Engineer: The surface this nanobody covers is mostly helical, with many charged side chains, some exposed tyrosines and leucines, and adjoining loops. It belongs to an antitoxin epsilon/PezA domain-containing protein from Fusobacteriales, possibly just one domain of it.

The target sequence is: MASLYEINLRREILREKSAEILADYDKYLDENNISYESLNPVRVLEKIISEIYRNIFKPEYETIEKLNEANIKLDLALEVLKKLN

The starting nanobody is: EVQLQASGGGLVQAGGSLRLSCAASGRTRNLFASAWFRQAPGKEREFVTAIRWKSGSTSYTDSVKGRFTISRDNAKNTVYLEMNSLKPEDTAVYYCATTPGISDYNPYDEFYYLYWGQGTQVTVSS

Predicted complex (target, then binder):
């Protein structure tokens, strides 16, 4: 079982990573003149990333398994955003 | 990236007024909402007020309604907090925060704001 210190270190890394990907998403919308209010094909990515950003320090993310799942979601979202750019 | 610079804090007597400013720079084109939070010594950071950039729609925590007014200047990418009838319990570091649009926005929750300023101290003496 990972220590609370290791869990919280990974949580902080994932929060920073999710914030960076949200900034990339914002850049994508801006460069393509897409408003946040319009339907767009990648809105689901924003929902996934922002859920992690908001909740990473909540109890549902207190295990290594959940942190690994979150990291996989963030990697997939980043991969999709790179292909769109 | 968005950088926020808060200013306008200071020492004021109870009943007095202050005006805080929060200037945004960087990628500001898609900013959706901005807010003020405050943190008193030994307490958790709490919501004060928020404004939506396009509509100008506002939200306030109950303890500041009628005394505080948030406003924005879209041309300057700046939000203001006019604080009147200040009380000693308003003493805190005031932080501005902003976010581009995100799903299921909740103005009261600090984790809905992606970018944060460093804060400005407000001290209200009795």

How should I read the comparisons?

Analyst: Structures and binding effects alike are computational predictions, with no experiments behind them. Each variant is compared with the template, the best design so far. Numbering runs sequentially along each chain, without an antibody scheme.

Engineer: What happens with R27F and R29V in CDR1?

Analyst: The variant ranks worse. In the template, binder R27 lies against target K27, and binder R29 forms a salt bridge with target D30. Neither hydrophobic replacement can pair with an acid, which may matter on this charged patch. The variant has no reliable pose, so its contacts are unknown.

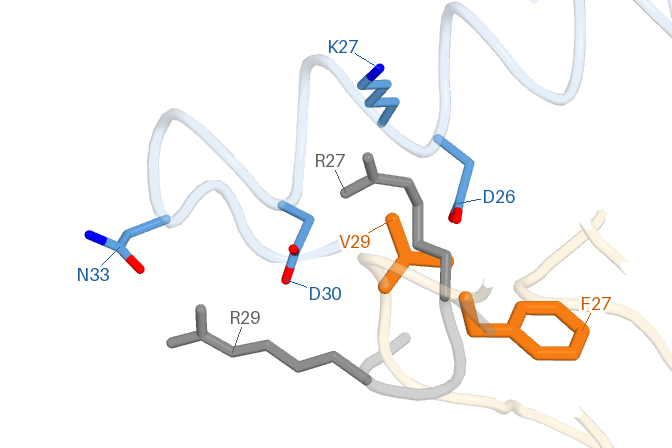
R27F and R29V near target D26, K27, D30 and N33, with old side chains gray, new ones orange and target residues blue. Only one of the repeated predictions is pictured each time, with dashes for its possible hydrogen bonds; the description keeps to bonds found in a majority of the models.

Engineer: And P100L with Y113L, in CDR3?

Analyst: The modelled interface deteriorates. Binder P100 rests on target D26 and Y36, while binder Y113 hydrogen-bonds through its backbone to target Y53. Leucine could keep a backbone bond, so altered loop shape is a possible cause, but the docking is too uncertain to tell.

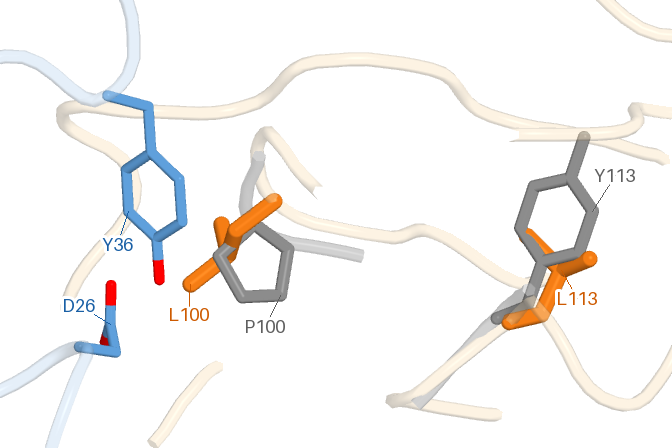
P100L and Y113L, with target D26 and Y36.

Engineer: How about R29K, Y113F and Y115L?

Analyst: They underperform in silico. Lysine keeps the charge that binder R29 offers target D30, phenylalanine keeps the ring at 113, and binder Y115 only grazes target A23. Mild as the edits look, no dependable pose emerges, and the old contacts do not explain why.

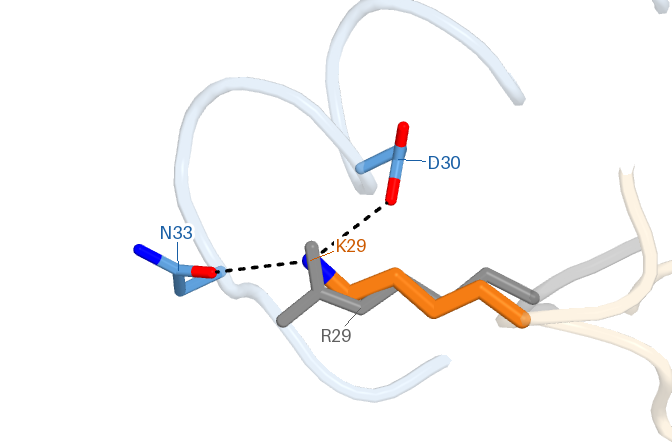
R29K beside target D30 and N33.

Engineer: What do Y112F and L114H do?

Analyst: They are predicted to diminish binding. Binder Y112 leans on target R54 and hydrogen-bonds to it, while binder L114 sits against target A19 and L22. Losing a hydroxyl or putting polar histidine on that hydrophobic patch could each be costly, though the new arrangement is unresolved.

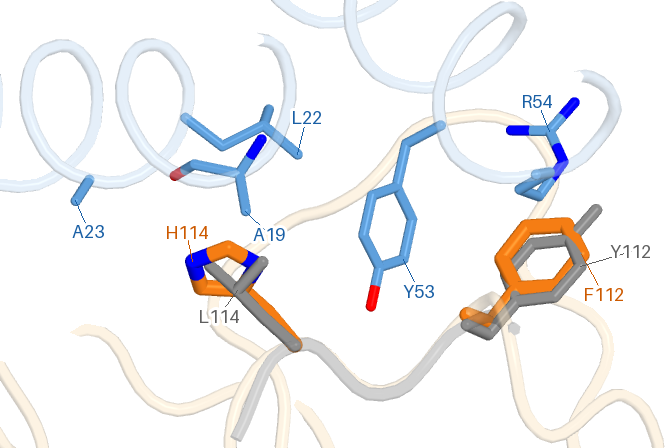
Y112F and L114H, with target A19, L22, A23, Y53 and R54.

Engineer: What about R27T with G101D?

Analyst: This variant ranks worse and cannot be placed with confidence. Threonine lacks the reach of binder R27 toward target K27. Binder G101 brushes target Y36 and E46, so an aspartate there might be repelled by that glutamate.

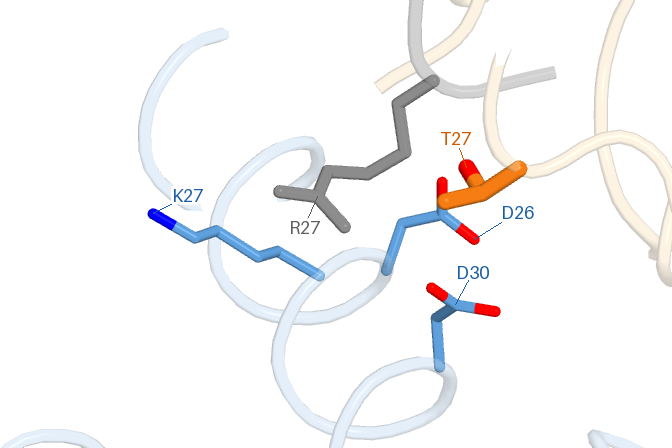
R27T near target D26, K27 and D30.

Engineer: And P100D alone?

Analyst: It is predicted to bind worse, with no trustworthy pose. The proline touches target D26 and Y36, so I infer that aspartate trades a nonpolar contact for a negative charge beside another acid.

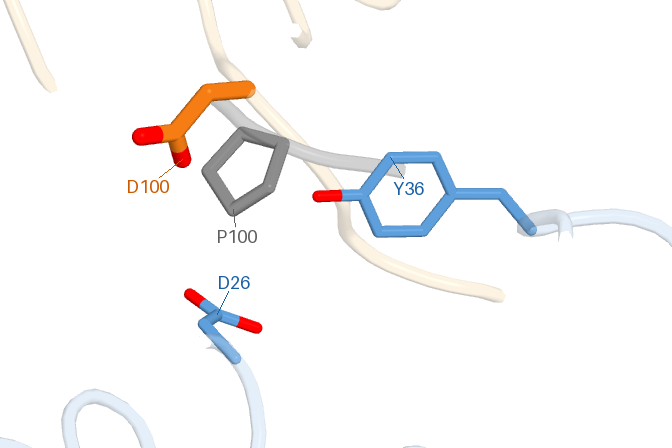
P100D with target D26 and Y36.

Engineer: How do Y112V and Y113S fare?

Analyst: The pair underperforms in silico. Valine cannot reproduce the side-chain hydrogen bonding of binder Y112 near target R54, and serine removes the ring from the residue whose backbone binds target Y53. The loop may lose support, although its placement is uncertain.

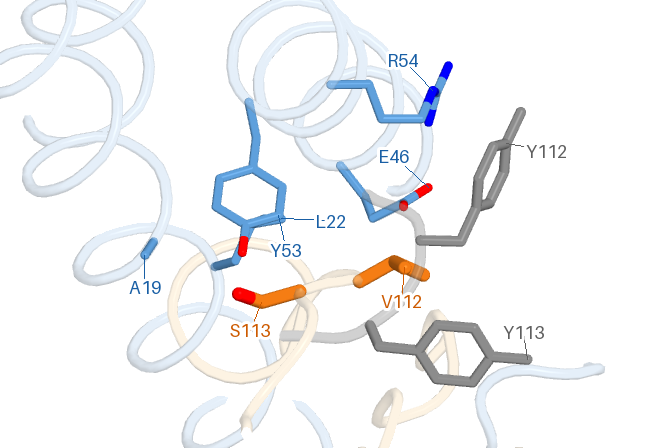
Y112V and Y113S laid onto the earlier design's pose, with target A19, L22, E46, Y53 and R54.

Engineer: What comes of D104G and F111Y?

Analyst: The modelled interface improves, and this becomes the template. Binder D104 has no steady contact, and the glycine just skims target R54. Binder Y111 keeps the phenylalanine's contacts with target R15 and R54, and adds packing on F57 and a backbone hydrogen bond to Y53. Binder I102 now meets target L22 and Y53, while binder Y112 loses its hydrogen bond to R54. Glycine's flexibility may let the loop reseat, but neither edit can take the credit alone.

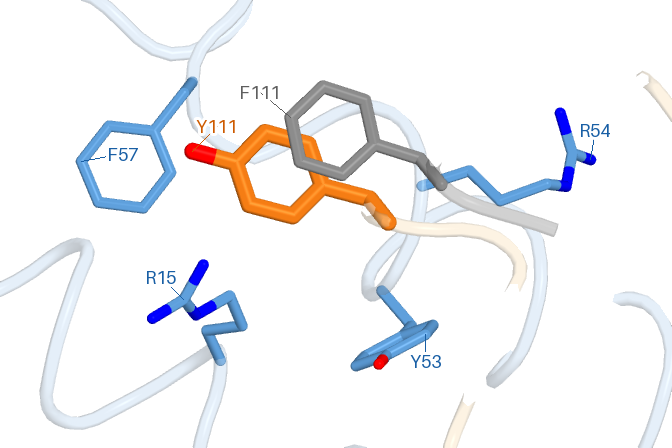
F111Y among target R15, Y53, R54 and F57.

Engineer: What about R27S, D109Y and L114P?

Analyst: They rank far worse, without a credible pose. In this template, binder R27 forms a salt bridge with target D26, binder D109 forms one with target K58, and binder L114 covers target A19, L22 and Y53. The edits remove both charges and add a backbone-restricting proline, any of which could contribute.

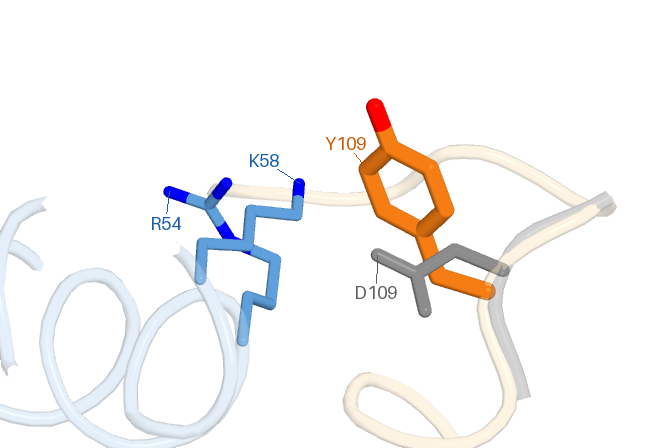
D109Y laid onto the earlier design's pose, near target R54 and K58.

Engineer: And R27H, S103N and Y111K?

Analyst: The modelled interface deteriorates sharply, leaving no clear pose. Histidine is a poor substitute for binder R27's charge. Binder S103 hydrogen-bonds to target E46 and, through its backbone, to R54, in a spot asparagine may crowd. Lysine at 111 swaps a ring for a positive charge beside target R15 and R54, plausibly causing repulsion.

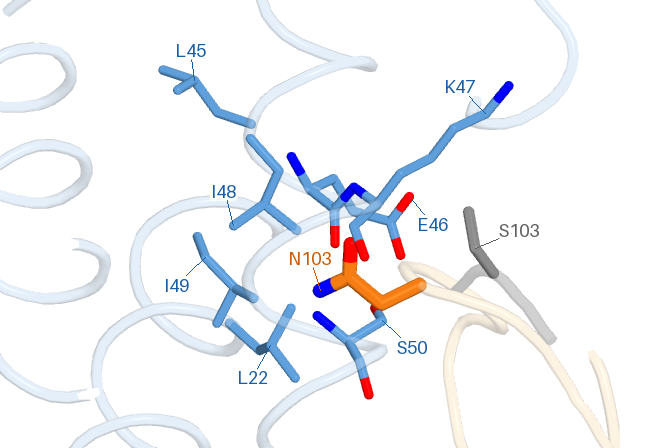
S103N laid onto the earlier design's pose, with target L22 and the stretch from L45 to S50.

Engineer: What happens with P100F and I102P?

Analyst: The variant is predicted to bind worse. Binder P100 contacts target D26 and Y36, and binder I102 contacts target L22 and Y53. Proline at 102 shortens a hydrophobic side chain and removes a backbone NH, which might upset the loop. With the pose undetermined, the phenylalanine cannot be judged separately.

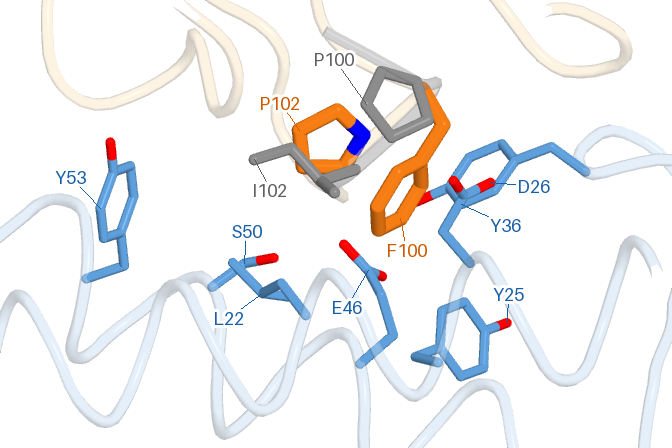
P100F and I102P, with target L22, Y25, D26, Y36, E46, S50 and Y53.

Engineer: How about R27N, S103V and Y112T?

Analyst: That combination ranks worse and finds no firm placement. Asparagine gives up binder R27's salt bridge to target D26, and valine lacks the hydroxyl binder S103 offers target E46. Binder Y112 now only brushes target Y53 and R54, so its contacts explain little.

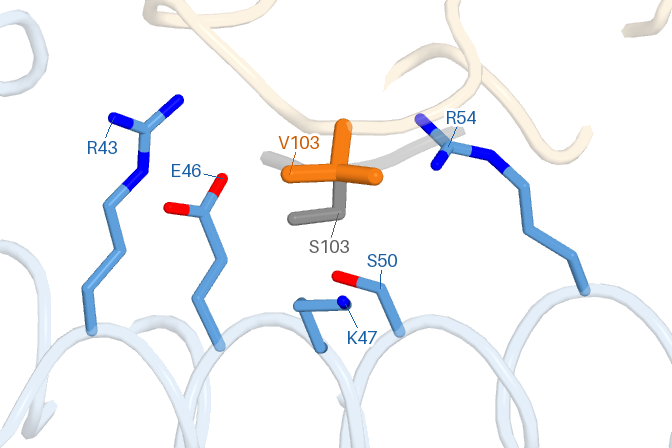
S103V near target R43, E46, K47, S50 and R54.

Engineer: And G101L by itself?

Analyst: It is predicted to diminish binding greatly. The glycine makes only glancing contact with target Y36 and R43, and the leucine variant has no convincing pose. Perhaps the loop, with its present neighbours, cannot accommodate the added bulk.

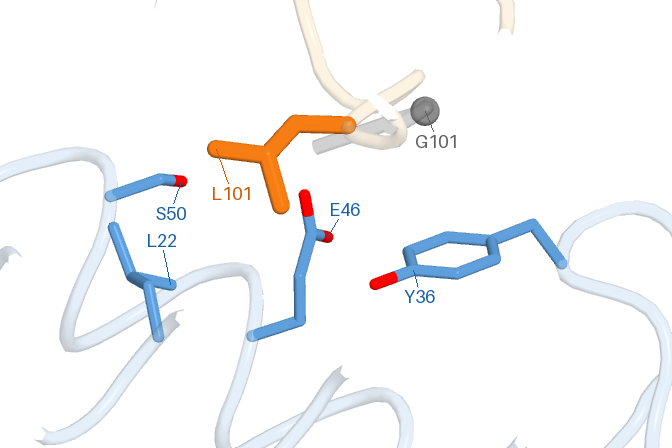
G101L with target L22, Y36, E46 and S50.

Engineer: What do N30R, Y112R and Y113Q do?

Analyst: They underperform by a wide margin in silico. Binder N30 rests against target Y36, where arginine needs more room. Arginine at 112 brings like charge near target R54, and glutamine replaces the ring at 113, whose backbone binds target Y53. These are only candidate causes, since the pose is unreliable.

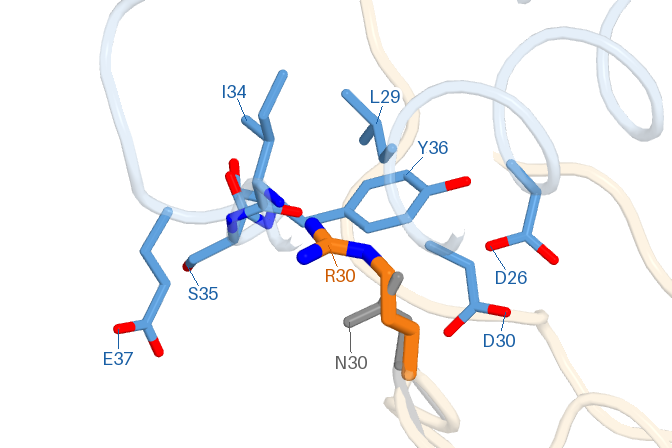
N30R laid onto the earlier design's pose, with target D26, L29, D30 and I34 through E37.

Engineer: What about G104Y with D109I?

Analyst: The pair ranks far worse, and the docking is ambiguous. Tyrosine adds bulk where binder G104 passes close to target R54, and isoleucine cannot keep binder D109's salt bridge with target K58. Crowding, lost charge pairing or both may be responsible.

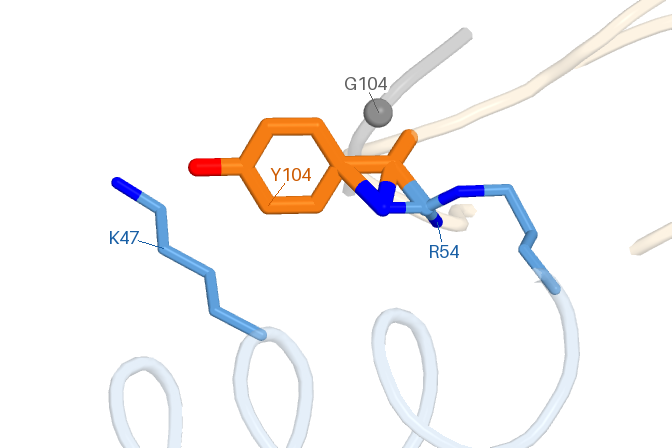
G104Y near target K47 and R54.

Engineer: And P100H with Y111L?

Analyst: The modelled interface deteriorates, with no settled pose. Histidine brings a polar ring to binder P100's place against target D26 and Y36. Leucine removes the flat face that binder Y111 presents to target R15, R54 and F57, and aromatic rings generally suit arginines better.

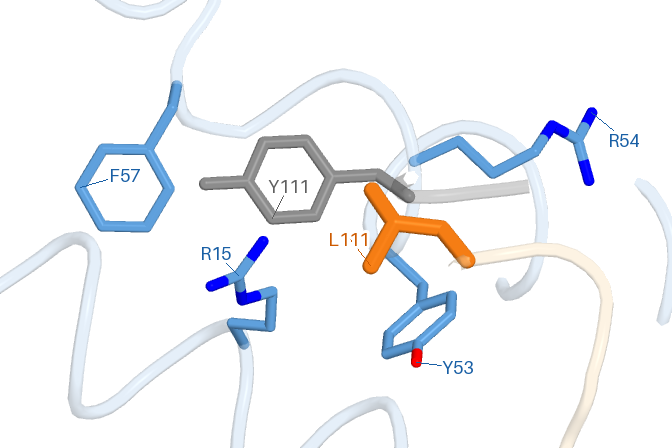
Y111L among target R15, Y53, R54 and F57.

Engineer: What does R52E in CDR2 do?

Analyst: It outperforms the template in silico and is carried forward. Neither arginine nor glutamate has a steady target contact, so the contacts give no direct explanation for this charge reversal. Elsewhere, binder N30 gains a hydrogen bond to the backbone of target I34, binder F32 meets target Y36, and binder Y112 regains its bond to target R54. Binder Y111 loses target F57, and binder L114 loses target A19. The effect may come through loop positioning or overall charge.

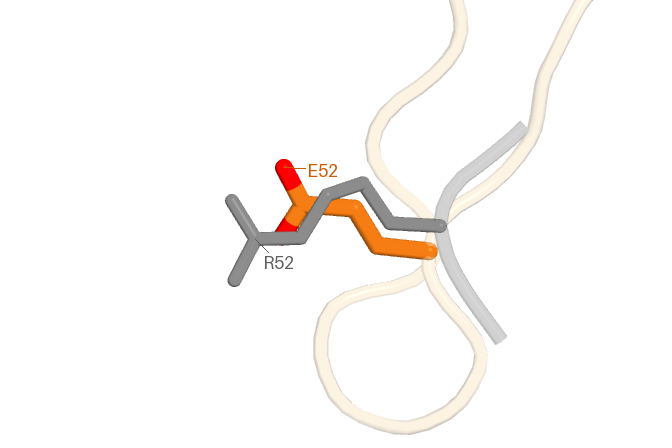
R52E, with no target residue close enough to be drawn.

Engineer: How do A33V, P100F and G101L fare together?

Analyst: The variant is predicted to bind far better and becomes the template. Binder P100 touches only target D26 by this stage, whereas F100 spans L22, D26 and Y36. Binder G101 skims target Y36, whereas L101 nestles among L22, E46, S50, Y53 and R54. Binder position 33 has no steady contact before or after. Binder R27 shifts its salt bridge from target D26 to D30, binder N30 trades its bond to target I34 for one to D26, and binder F32 leaves target Y36.

The larger side chains appear to fill space against the helices. Yet G101L alone ranks far worse in the earlier template, and P100F ranks worse alongside I102P. Their value probably depends on each other, on V33 or on E52, and no variant separates these possibilities.

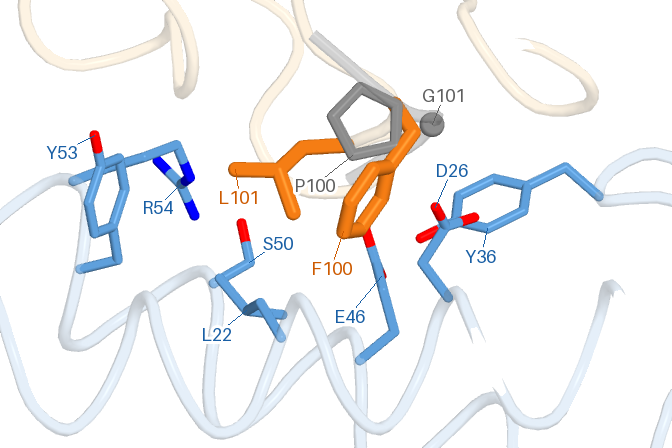
P100F and G101L, with the old binder laid onto the new pose, among target L22, D26, Y36, E46, S50, Y53 and R54.

Engineer: Which design is best overall?

Analyst: The one carrying A33V, R52E, P100F, G101L, D104G and F111Y. It ranks far better than the start, and its interface is predicted with confidence.

Its sequence is: EVQLQASGGGLVQAGGSLRLSCAASGRTRNLFVSAWFRQAPGKEREFVTAIEWKSGSTSYTDSVKGRFTISRDNAKNTVYLEMNSLKPEDTAVYYCATTFLISGYNPYDEYYYLYWGQGTQVTVSS

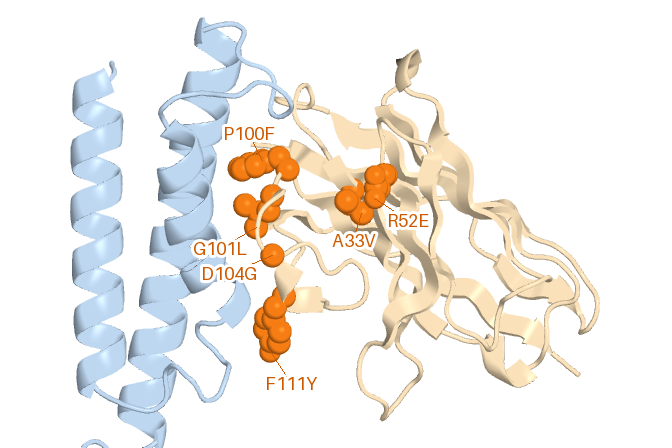
The whole final complex, with the target pale blue, the binder pale orange and side chains that differ from the start as orange spheres.

Engineer: So what does this target want from a binder?

Analyst: The predictions favor a hydrophobic CDR3 centre. Binder F100 and L101 together cover the area around target L22, with binder I102 on target Y36 and binder L114 on target Y53. An aromatic ring at binder 111 suits target R15, R54 and F57. Small residues fit at 103 and 104, with binder S103 hydrogen-bonding to target E46 and using its backbone to bind E46, S50 and R54. Binder Y113 adds a backbone bond to target Y53.

Around that centre, they favor complementary charges: binder R27 with target D30, binder K54 with target E37, and binder D109 with target K58. Binder N30 supplies a hydrogen bond to target D26, and glutamate is preferred to arginine at binder 52 despite making no steady contact.

They disfavor an acid at binder 100, and leucine at 101 without its supporting context. More tentatively, because those edits come in groups, they argue against removing the charges at 27 and 109, losing the rings at 111 to 113, placing positive side chains beside target R54, or introducing proline at 102 or 114.